Nanobody mutations at a helical site on a Brevibacillus protein

The target is a Brevibacillus helix-turn-helix conjugative transposon-like domain-containing protein, or one domain of it: MTLIELIKKAKQHDTDAMIKICEKFEPKIRKEIAKAPNHLKEDLRQEIAKNIIEAVYRYDMKSIPDLFEYINSNKKRLG

The starting binder is a 119-residue nanobody: QVQLVESGGGLVQAGGSLRLSCTASGRISGIILMAWFRQAPGKEREFLATVIWIGGRTYYMDSVKGRFTISRDKGKNTVYLQMDSLKPEDTAVYYCTAIILSDRLTLYWGQGTQVTVSS

Modelled complex:
């Protein structure tokens, strides 16, 4: 199932599709979390997941790459 | 390792109110979202409302906006569904669901609670 197909289902509130989207981004999420101080890693992981989910609801494929840029910026501001 | 337990269902007259609760317990690093669905006899399960745990942003099915309110208590790992102006058409099994971080992000479902609205 393609990312676009998963996004369509998740926008219709299919929570199984939503978790599958998060799984597709897991390698990139792990890379960003690894850069953070240990005491912030859990909060950062939650914030990244929240931002992915909110981006899906807006259905903006350009926002998903921008989300990882936003996460990097937030890590500096939150750290 | 994580369980969702719904409560607050029952029998209520049309026009009445109920508040459903769903508590997540077990090994929880963080809750990402919680949501309510329902399934009436002979129908497909339908979405009602969701709350994003951090920040509290909510999304509602159009047909329940203004009658149903989702909220959460972060300290108790609990989501609520306040249901007002209930109609016989709201009769269903109501399910809690959540995306929760433990070792990994996982989707959980509760066992459901029956709501019956009599006319």
């Amino acid at each position: 199932m393609t990312l676009i197909e998963l996004i369509k289902k998740a926008k219709q509130h299919d929570t199984d599709a939503m978790i599958k989207i998060c799984e597709k981004f897991e390698p990139k999420i792990r890379k960003e979390i690894a850069k953070a101080p240990n005491h912030l890693k859990e909060d950062l992981r939650q914030e990244i997941a929240k931002n992915i989910i909110e981006a899906v609801y807006r259905y903006d494929m350009k926002s998903i790459p921008d989300l990882f840029e936003y996460i990097n910026s937030n890590k500096k501001r939150l750290g | 390792q994580v369980q969702l337990v719904e409560s607050g269902g029952g029998l209520v007259q049309a026009g009445g109110s109920l508040r459903l609760s769903c508590t997540a317990s077990g090994r929880i690093s963080g809750i990402i979202l919680m949501a309510w669905f329902r399934q009436a006899p002979g129908k497909e399960r339908e979405f009602l409302a969701t709350v994003i745990w951090i920040g509290g942003r909510t999304y509602y099915m159009d047909s329940v906006k203004g009658r149903f309110t989702i909220s959460r208590d972060k300290g108790k790992n609990t989501v609520y569904l306040q249901m007002d102006s209930l109609k016989p058409e709201d009769t269903a099994v109501y399910y809690c669901t959540a995306i929760i971080l433990s070792d990994r992000l996982t989707l959980y479902w509760g066992q459901g609670t029956q709501v019956t609205v009599s006319s």

The mostly helical site spans target Q12 to E23 and E42 to R58, mixing nonpolar residues such as M18, I19, A49 and I53 with polar and charged ones. Numbering runs sequentially along each chain, not by an antibody scheme. None of these binders has been made or assayed, so structures and outcomes are all predictions. Each candidate is built on and compared with the template, the best design so far.

Q: What does L33Y+T106D do? In CDR1, L33 rests against target I53; in CDR3, T106 grazes target I19.

A: It scores about level with the template and is not kept. Y33 adds a contact with target T15 and D106 stays peripheral, while binder S29 stops packing against target E42.

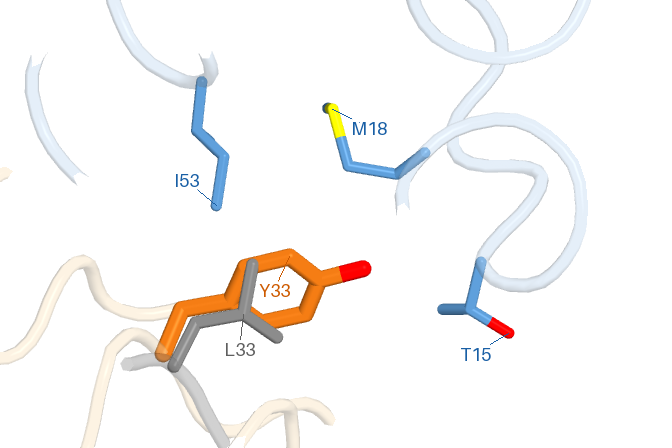
L33Y is shown with target T15, M18 and I53, with the old side chain gray, the new one orange and target residues blue. Here and below, any dashes link polar atoms that lie close in one sampled model; the description keeps to bonds found in a majority of the models.

Q: How does L33W+R57Y fare? It changes the same neighbor of target I53, plus R57 in CDR2, which brushes target E54.

A: It scores far below the template. No reliable pose emerges, but tryptophan may be too bulky where tyrosine fits, or R57's charge may matter beside the glutamate.

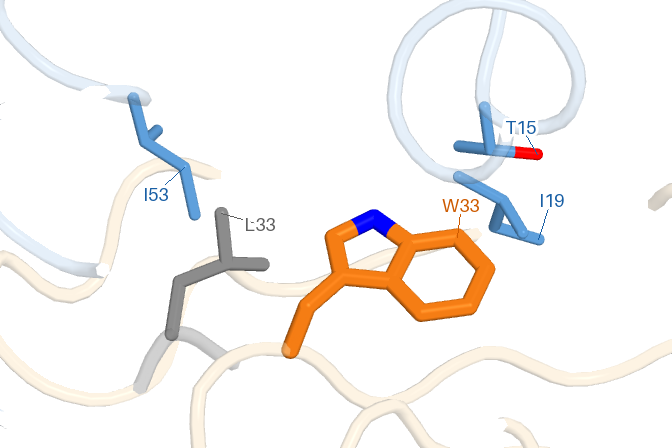
L33W is shown with target T15, I19 and I53.

Q: What about L33I+Y59L? L33 meets target I53, and Y59 in CDR2 lies against target H13 and Y57.

A: The pair is predicted to destabilize the complex greatly. The binder's placement is uncertain; lost aromatic packing and isoleucine's different branching are both possible causes.

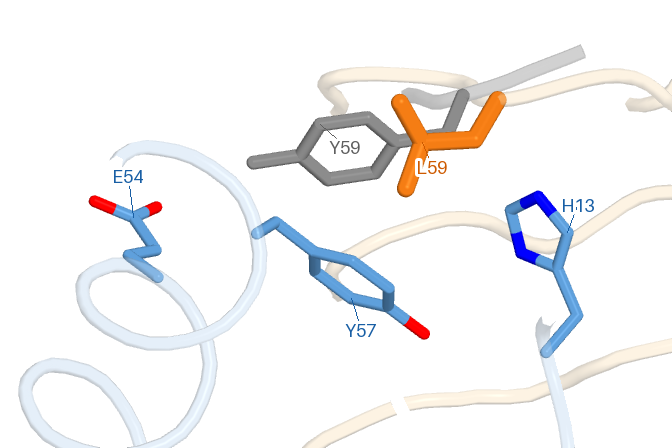
Y59L is shown with target H13, E54 and Y57.

Q: What follows from I31Y+L107F? I31 in CDR1 skims target Q46, and L107 in CDR3 covers target T15, D16 and I19.

A: This candidate scores far below the template, with no dependable structure. Either new ring might crowd the interface.

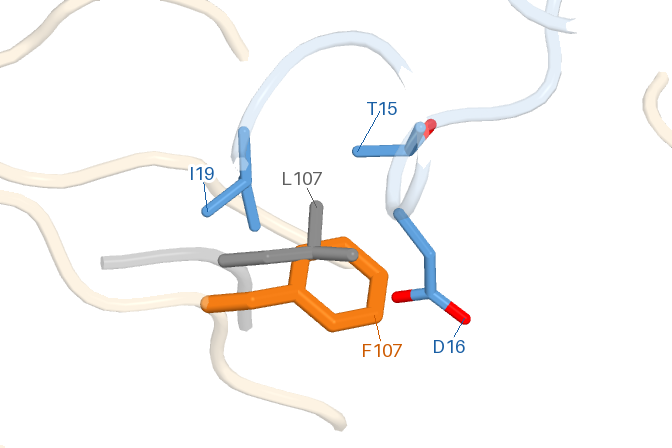
L107F is shown with target T15, D16 and I19.

Q: How does G30L+T97I compare? G30 in CDR1 lightly touches target Q46, as T97 in CDR3 does target T15.

A: Strong destabilization is predicted, and the pose is unresolved. The loop may need glycine's flexibility, or position 97 its hydroxyl.

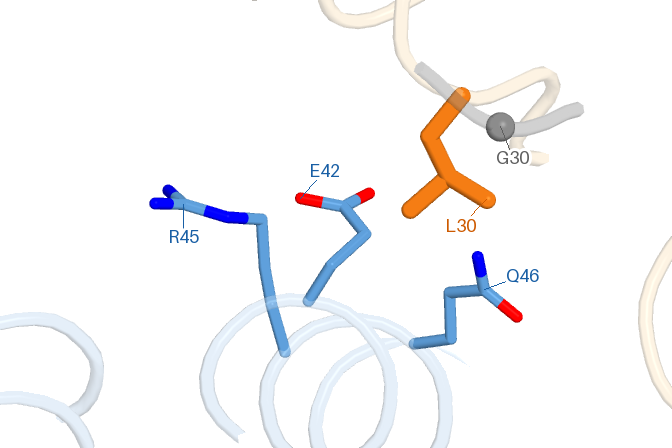
G30L is shown with target E42, R45 and Q46.

Q: What does I28T+R104G do? I28 in CDR1 has no consistent target contact, while R104 in CDR3 forms a salt bridge with target E23.

A: It scores far below the template and cannot be placed reliably. Glycine removes the charge and may also loosen CDR3, though I28T could contribute.

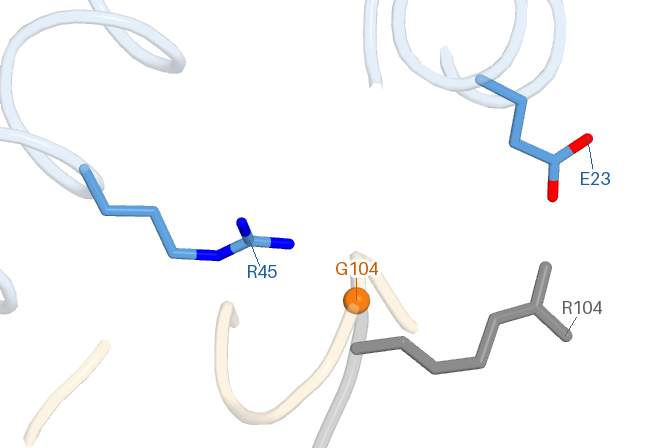
R104G is shown with target E23 and R45.

Q: What about S29N+I52L? S29 in CDR1 packs against target E42 and hydrogen-bonds to it, with a backbone hydrogen bond to target Q46. I52 in CDR2 leans on target K50.

A: The pair is predicted to destabilize the complex. Both mutations are conservative, and without a trustworthy pose the cause is unclear.

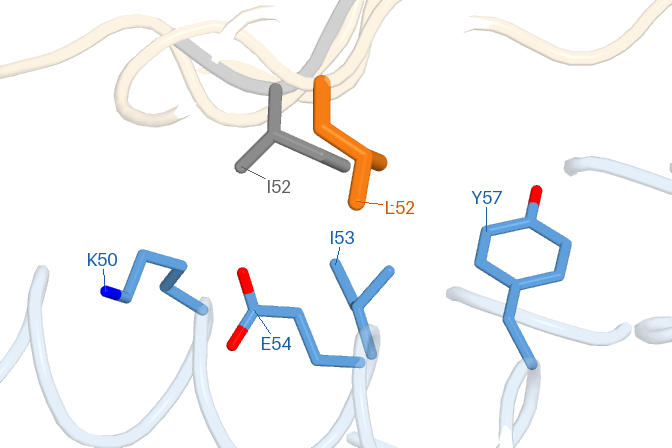
I52L is shown with target K50, I53, E54 and Y57.

Q: How does S29K+L105F fare? S29 bonds to target E42 and Q46, and L105 in CDR3 sits on target C22 and A49.

A: It scores above the template and replaces it. K29 keeps only the backbone bond to target Q46, while F105 adds target I19 and I29 to leucine's contacts. Wider nonpolar coverage may help, but the two mutations' effects cannot be separated.

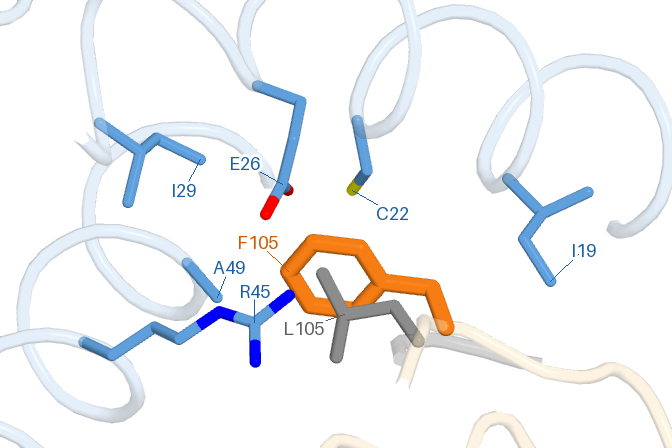
L105F is shown with target I19, C22, E26, I29, R45 and A49.

Q: What follows from K29S+L107A? K29 has its backbone bond to target Q46, and L107 now touches target T15 and D16.

A: The pair is predicted to stabilize the complex, giving a new template that carries L105F+L107A. S29 has no stable contact, and A107 meets target I19. Binder L101 and S102 gain backbone hydrogen bonds to target Q46 and R45, and binder I99 replaces framework F37 against target T15. The smaller alanine may let CDR3 settle closer.

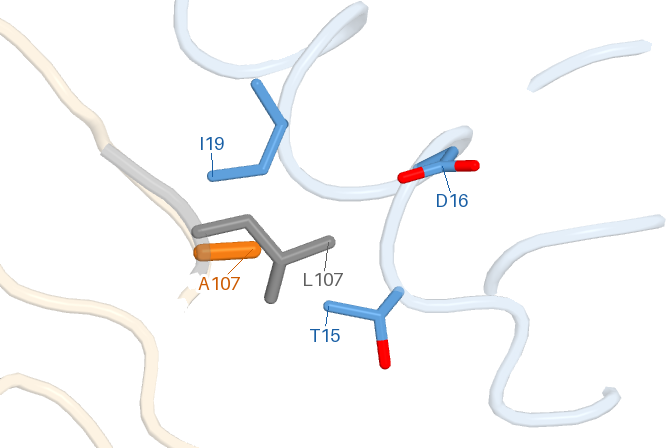
L107A is shown with target T15, D16 and I19.

Q: What does S29M+T50N do? S29 is now unengaged, and T50 in CDR2 grazes target H13 and Y57.

A: It scores below the template. M29 reaches target E42 and N50 hydrogen-bonds to target Y57, but binder L101 and S102 lose their backbone bonds. The new contacts may come at the expense of CDR3's fit.

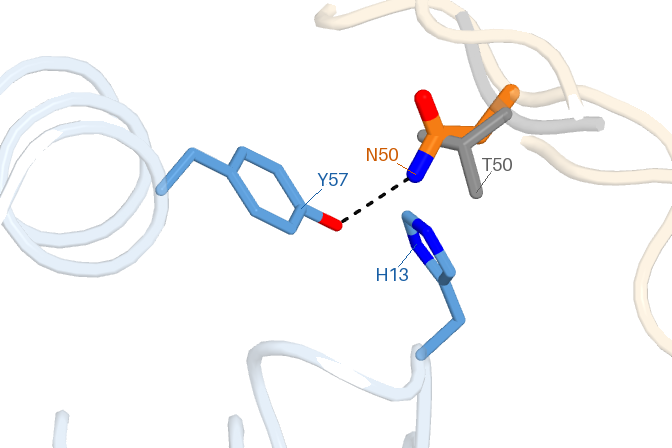
T50N is shown with target H13 and Y57.

Q: How does Y59R+D103Y compare? Y59 lies against target Y57, and D103 in CDR3 has a backbone hydrogen bond to target R45.

A: Destabilization is predicted. Both contacts persist and binder R104 regains its salt bridge to target E23, but binder L101 loses its backbone bond. Arginine may pack less well than a ring against target Y57.

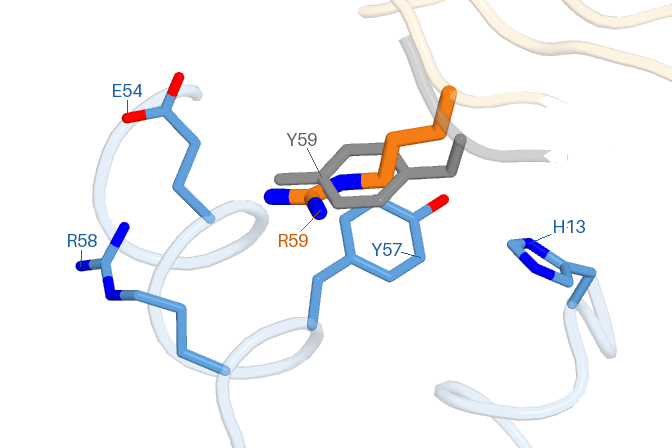
Y59R is shown with target H13, E54, Y57 and R58.

Q: What about S102D+F105W, both in CDR3? S102 has a backbone bond to target R45, and F105 touches target I19, C22, E26, I29 and A49.

A: Little change is predicted, so the template stays. D102 keeps the backbone bond. W105 hydrogen-bonds to target E26 and trades target I29 for E23, while binder L101 and A107 each lose a contact. Gains and losses may cancel.

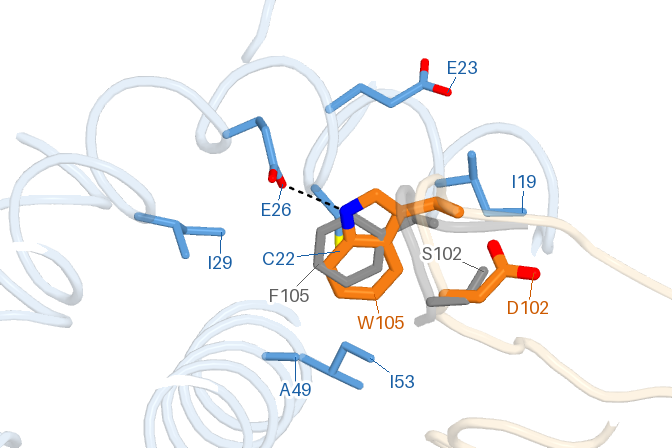
S102D+F105W is shown with target I19, C22, E23, E26, I29, A49 and I53.

Q: How does T50M+I54Q fare? In CDR2, T50 brushes target H13 and Y57, and I54 rests on target Q46 and K50.

A: It scores below the template. M50 packs against target Y57, and Q54 keeps target K50 while hydrogen-bonding to E47. Binder F105 gains a backbone bond, but L101 and D103 lose theirs, suggesting a costly shift in CDR3.

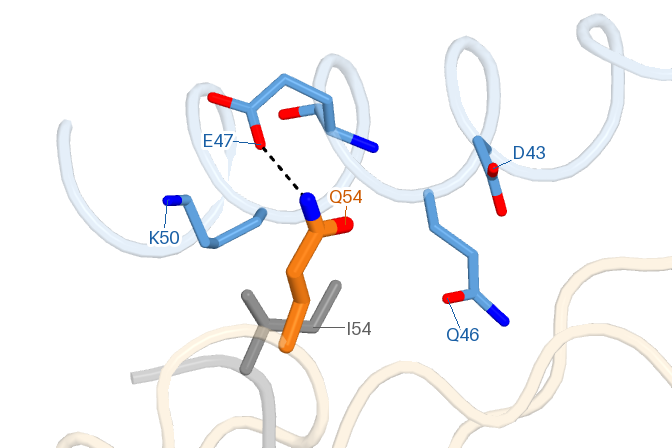
I54Q is shown with target D43, Q46, E47 and K50.

Q: What does I31T+S102Y do? I31 skims target Q46, and S102 has its backbone bond to target R45.

A: The pair is predicted to destabilize the complex. T31 makes no lasting contact, Y102 keeps the bond, and backbone bonding to target Q46 passes from binder L101 to S29. These small changes do not explain the result.

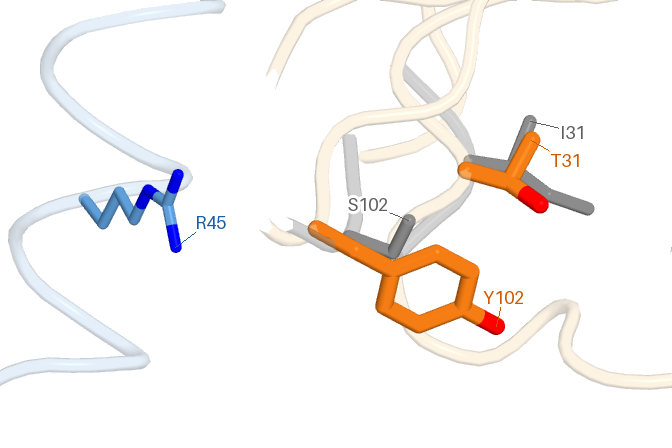
I31T+S102Y is shown with target R45.

Q: What follows from I52N+F105M? I52 now lightly touches target K50, I53, E54 and Y57, and F105 covers the patch around target C22.

A: This candidate scores far below the template and yields no credible pose. Asparagine may be too polar at 52, or methionine too flexible at 105.

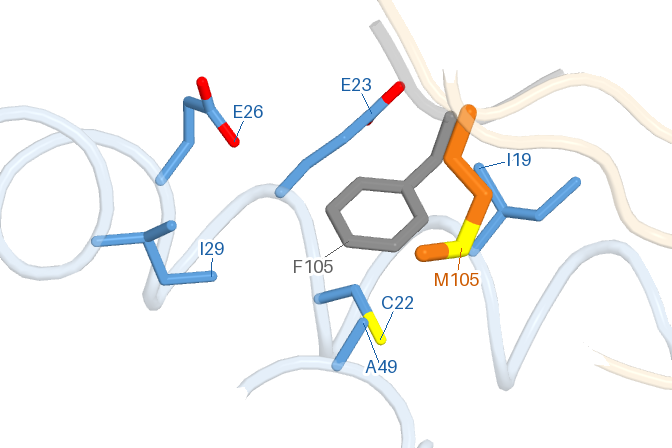
F105M is shown with target I19, C22, E23, E26, I29 and A49.

Q: How does Y59R+I99V compare? Y59 meets target Y57, and I99 in CDR3 sits against target T15, M18 and I19.

A: It scores below the template. R59 touches target H13 and Y57, but V99 no longer reaches target M18, and binder A107 loses target I19. Thinner nonpolar packing is a plausible cause, although Y59R also appears in an earlier losing pair.

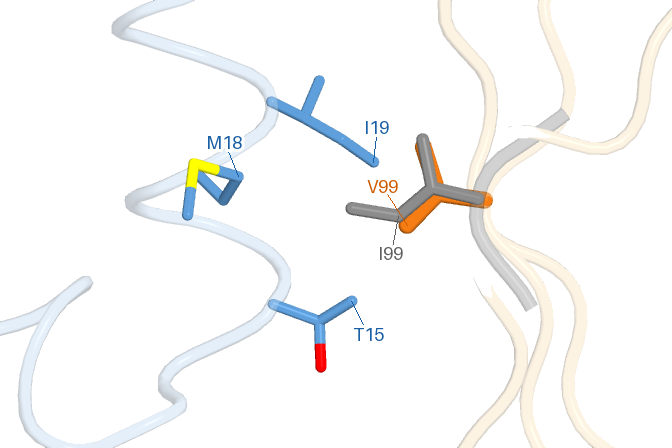
I99V is shown with target T15, M18 and I19.

Q: What about L101I+D103E? In CDR3, L101 lies along target R45 with a backbone bond to target Q46, and D103 has one to target R45.

A: It scores about even with the template, which stays. Both contacts with target R45 survive and the bond to Q46 goes, suggesting that this bond alone is not decisive.

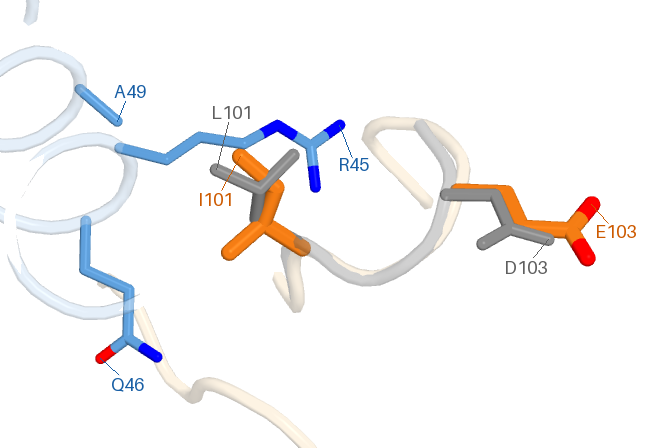
L101I+D103E is shown with target R45, Q46 and A49.

Q: What does I54Y+F105L do? I54 rests on target Q46 and K50, and F105 spans target I19, C22, E26, I29 and A49.

A: It is predicted to stabilize the complex and becomes the template. Y54 only grazes target Q46 and K50, and L105 keeps target I19, C22 and A49. Binder S29 regains its bonds to target E42 and Q46, binder I32 shifts from target I53 to K50, and binder L101 and S102 lose their backbone bonds. Neither mutated residue gains contacts, so the benefit may come from reseating CDR1.

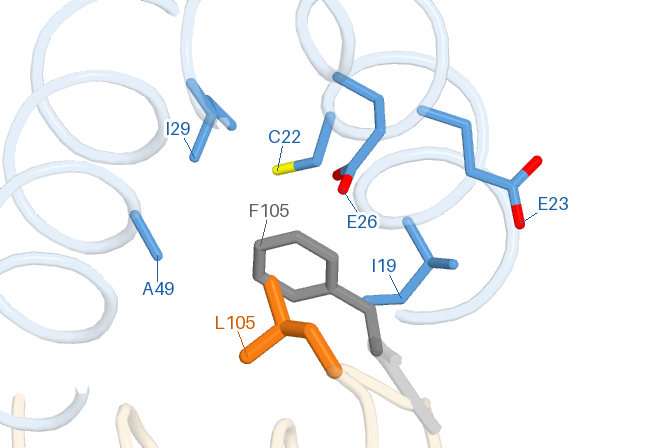
F105L is shown with target I19, C22, E23, E26, I29 and A49.

Q: How does L33I+I52G fare? L33 touches target I53, and I52 leans on target K50.

A: It scores far below the template, and its pose is uncertain. Glycine may leave a gap beside target K50, but L33I also belongs to an earlier large loss, so either could be responsible.

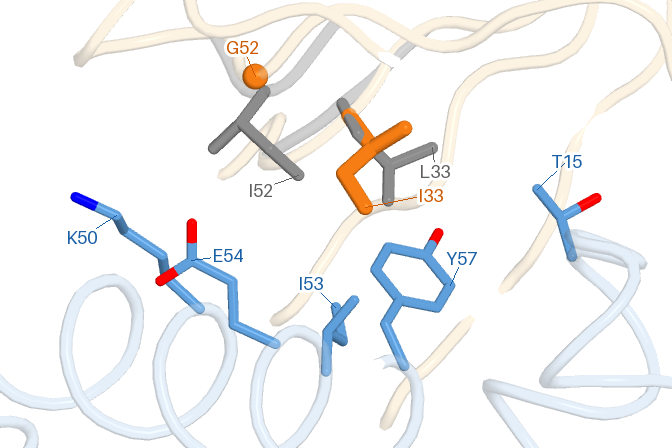
L33I+I52G is laid onto the template's pose, with target T15, K50, I53, E54 and Y57.

The best design overall carries I54Y+L107A, with positions 29 and 105 back at their original residues, and scores far above the start: QVQLVESGGGLVQAGGSLRLSCTASGRISGIILMAWFRQAPGKEREFLATVIWYGGRTYYMDSVKGRFTISRDKGKNTVYLQMDSLKPEDTAVYYCTAIILSDRLTAYWGQGTQVTVSS

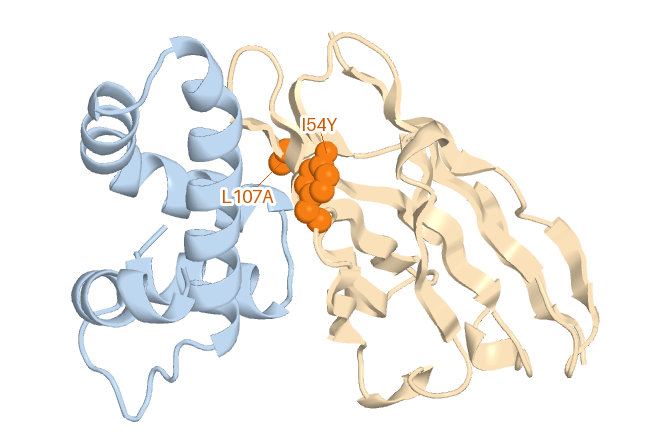
The whole final complex is shown with the target pale blue, the binder pale orange and the side chains that differ from the start as orange spheres.

For this target, the predictions favor a nonpolar center. In the confidently modelled final interface, binder I99 covers target T15, M18, I19 and I53, binder L33 also meets target I53, and binder L105 covers target I19, C22 and A49. Position 105 accepts phenylalanine or tryptophan too. Aliphatic binder residues I32, I52 and L101 lie along the stretch formed by target R45, Q46 and K50, while aromatic binder F37, F47 and Y59 gather around target H13. A small residue at 107 and tyrosine at 54 are favored, though neither is tried alone.

Around that center, the predictions favor matched polar partners: binder S29 with target E42, T50 with target H13, T97 with target T15, W109 with target D16, and R57 with target E54.

Because mutations come in pairs, the warnings are tentative. The predictions disfavor replacing binder I52 or Y59, shortening I99, putting isoleucine or tryptophan at 33 or glycine at 104, and adding bulk at 30, 50 or 107. They favor a good fit across all three loops over an extra contact at any one position.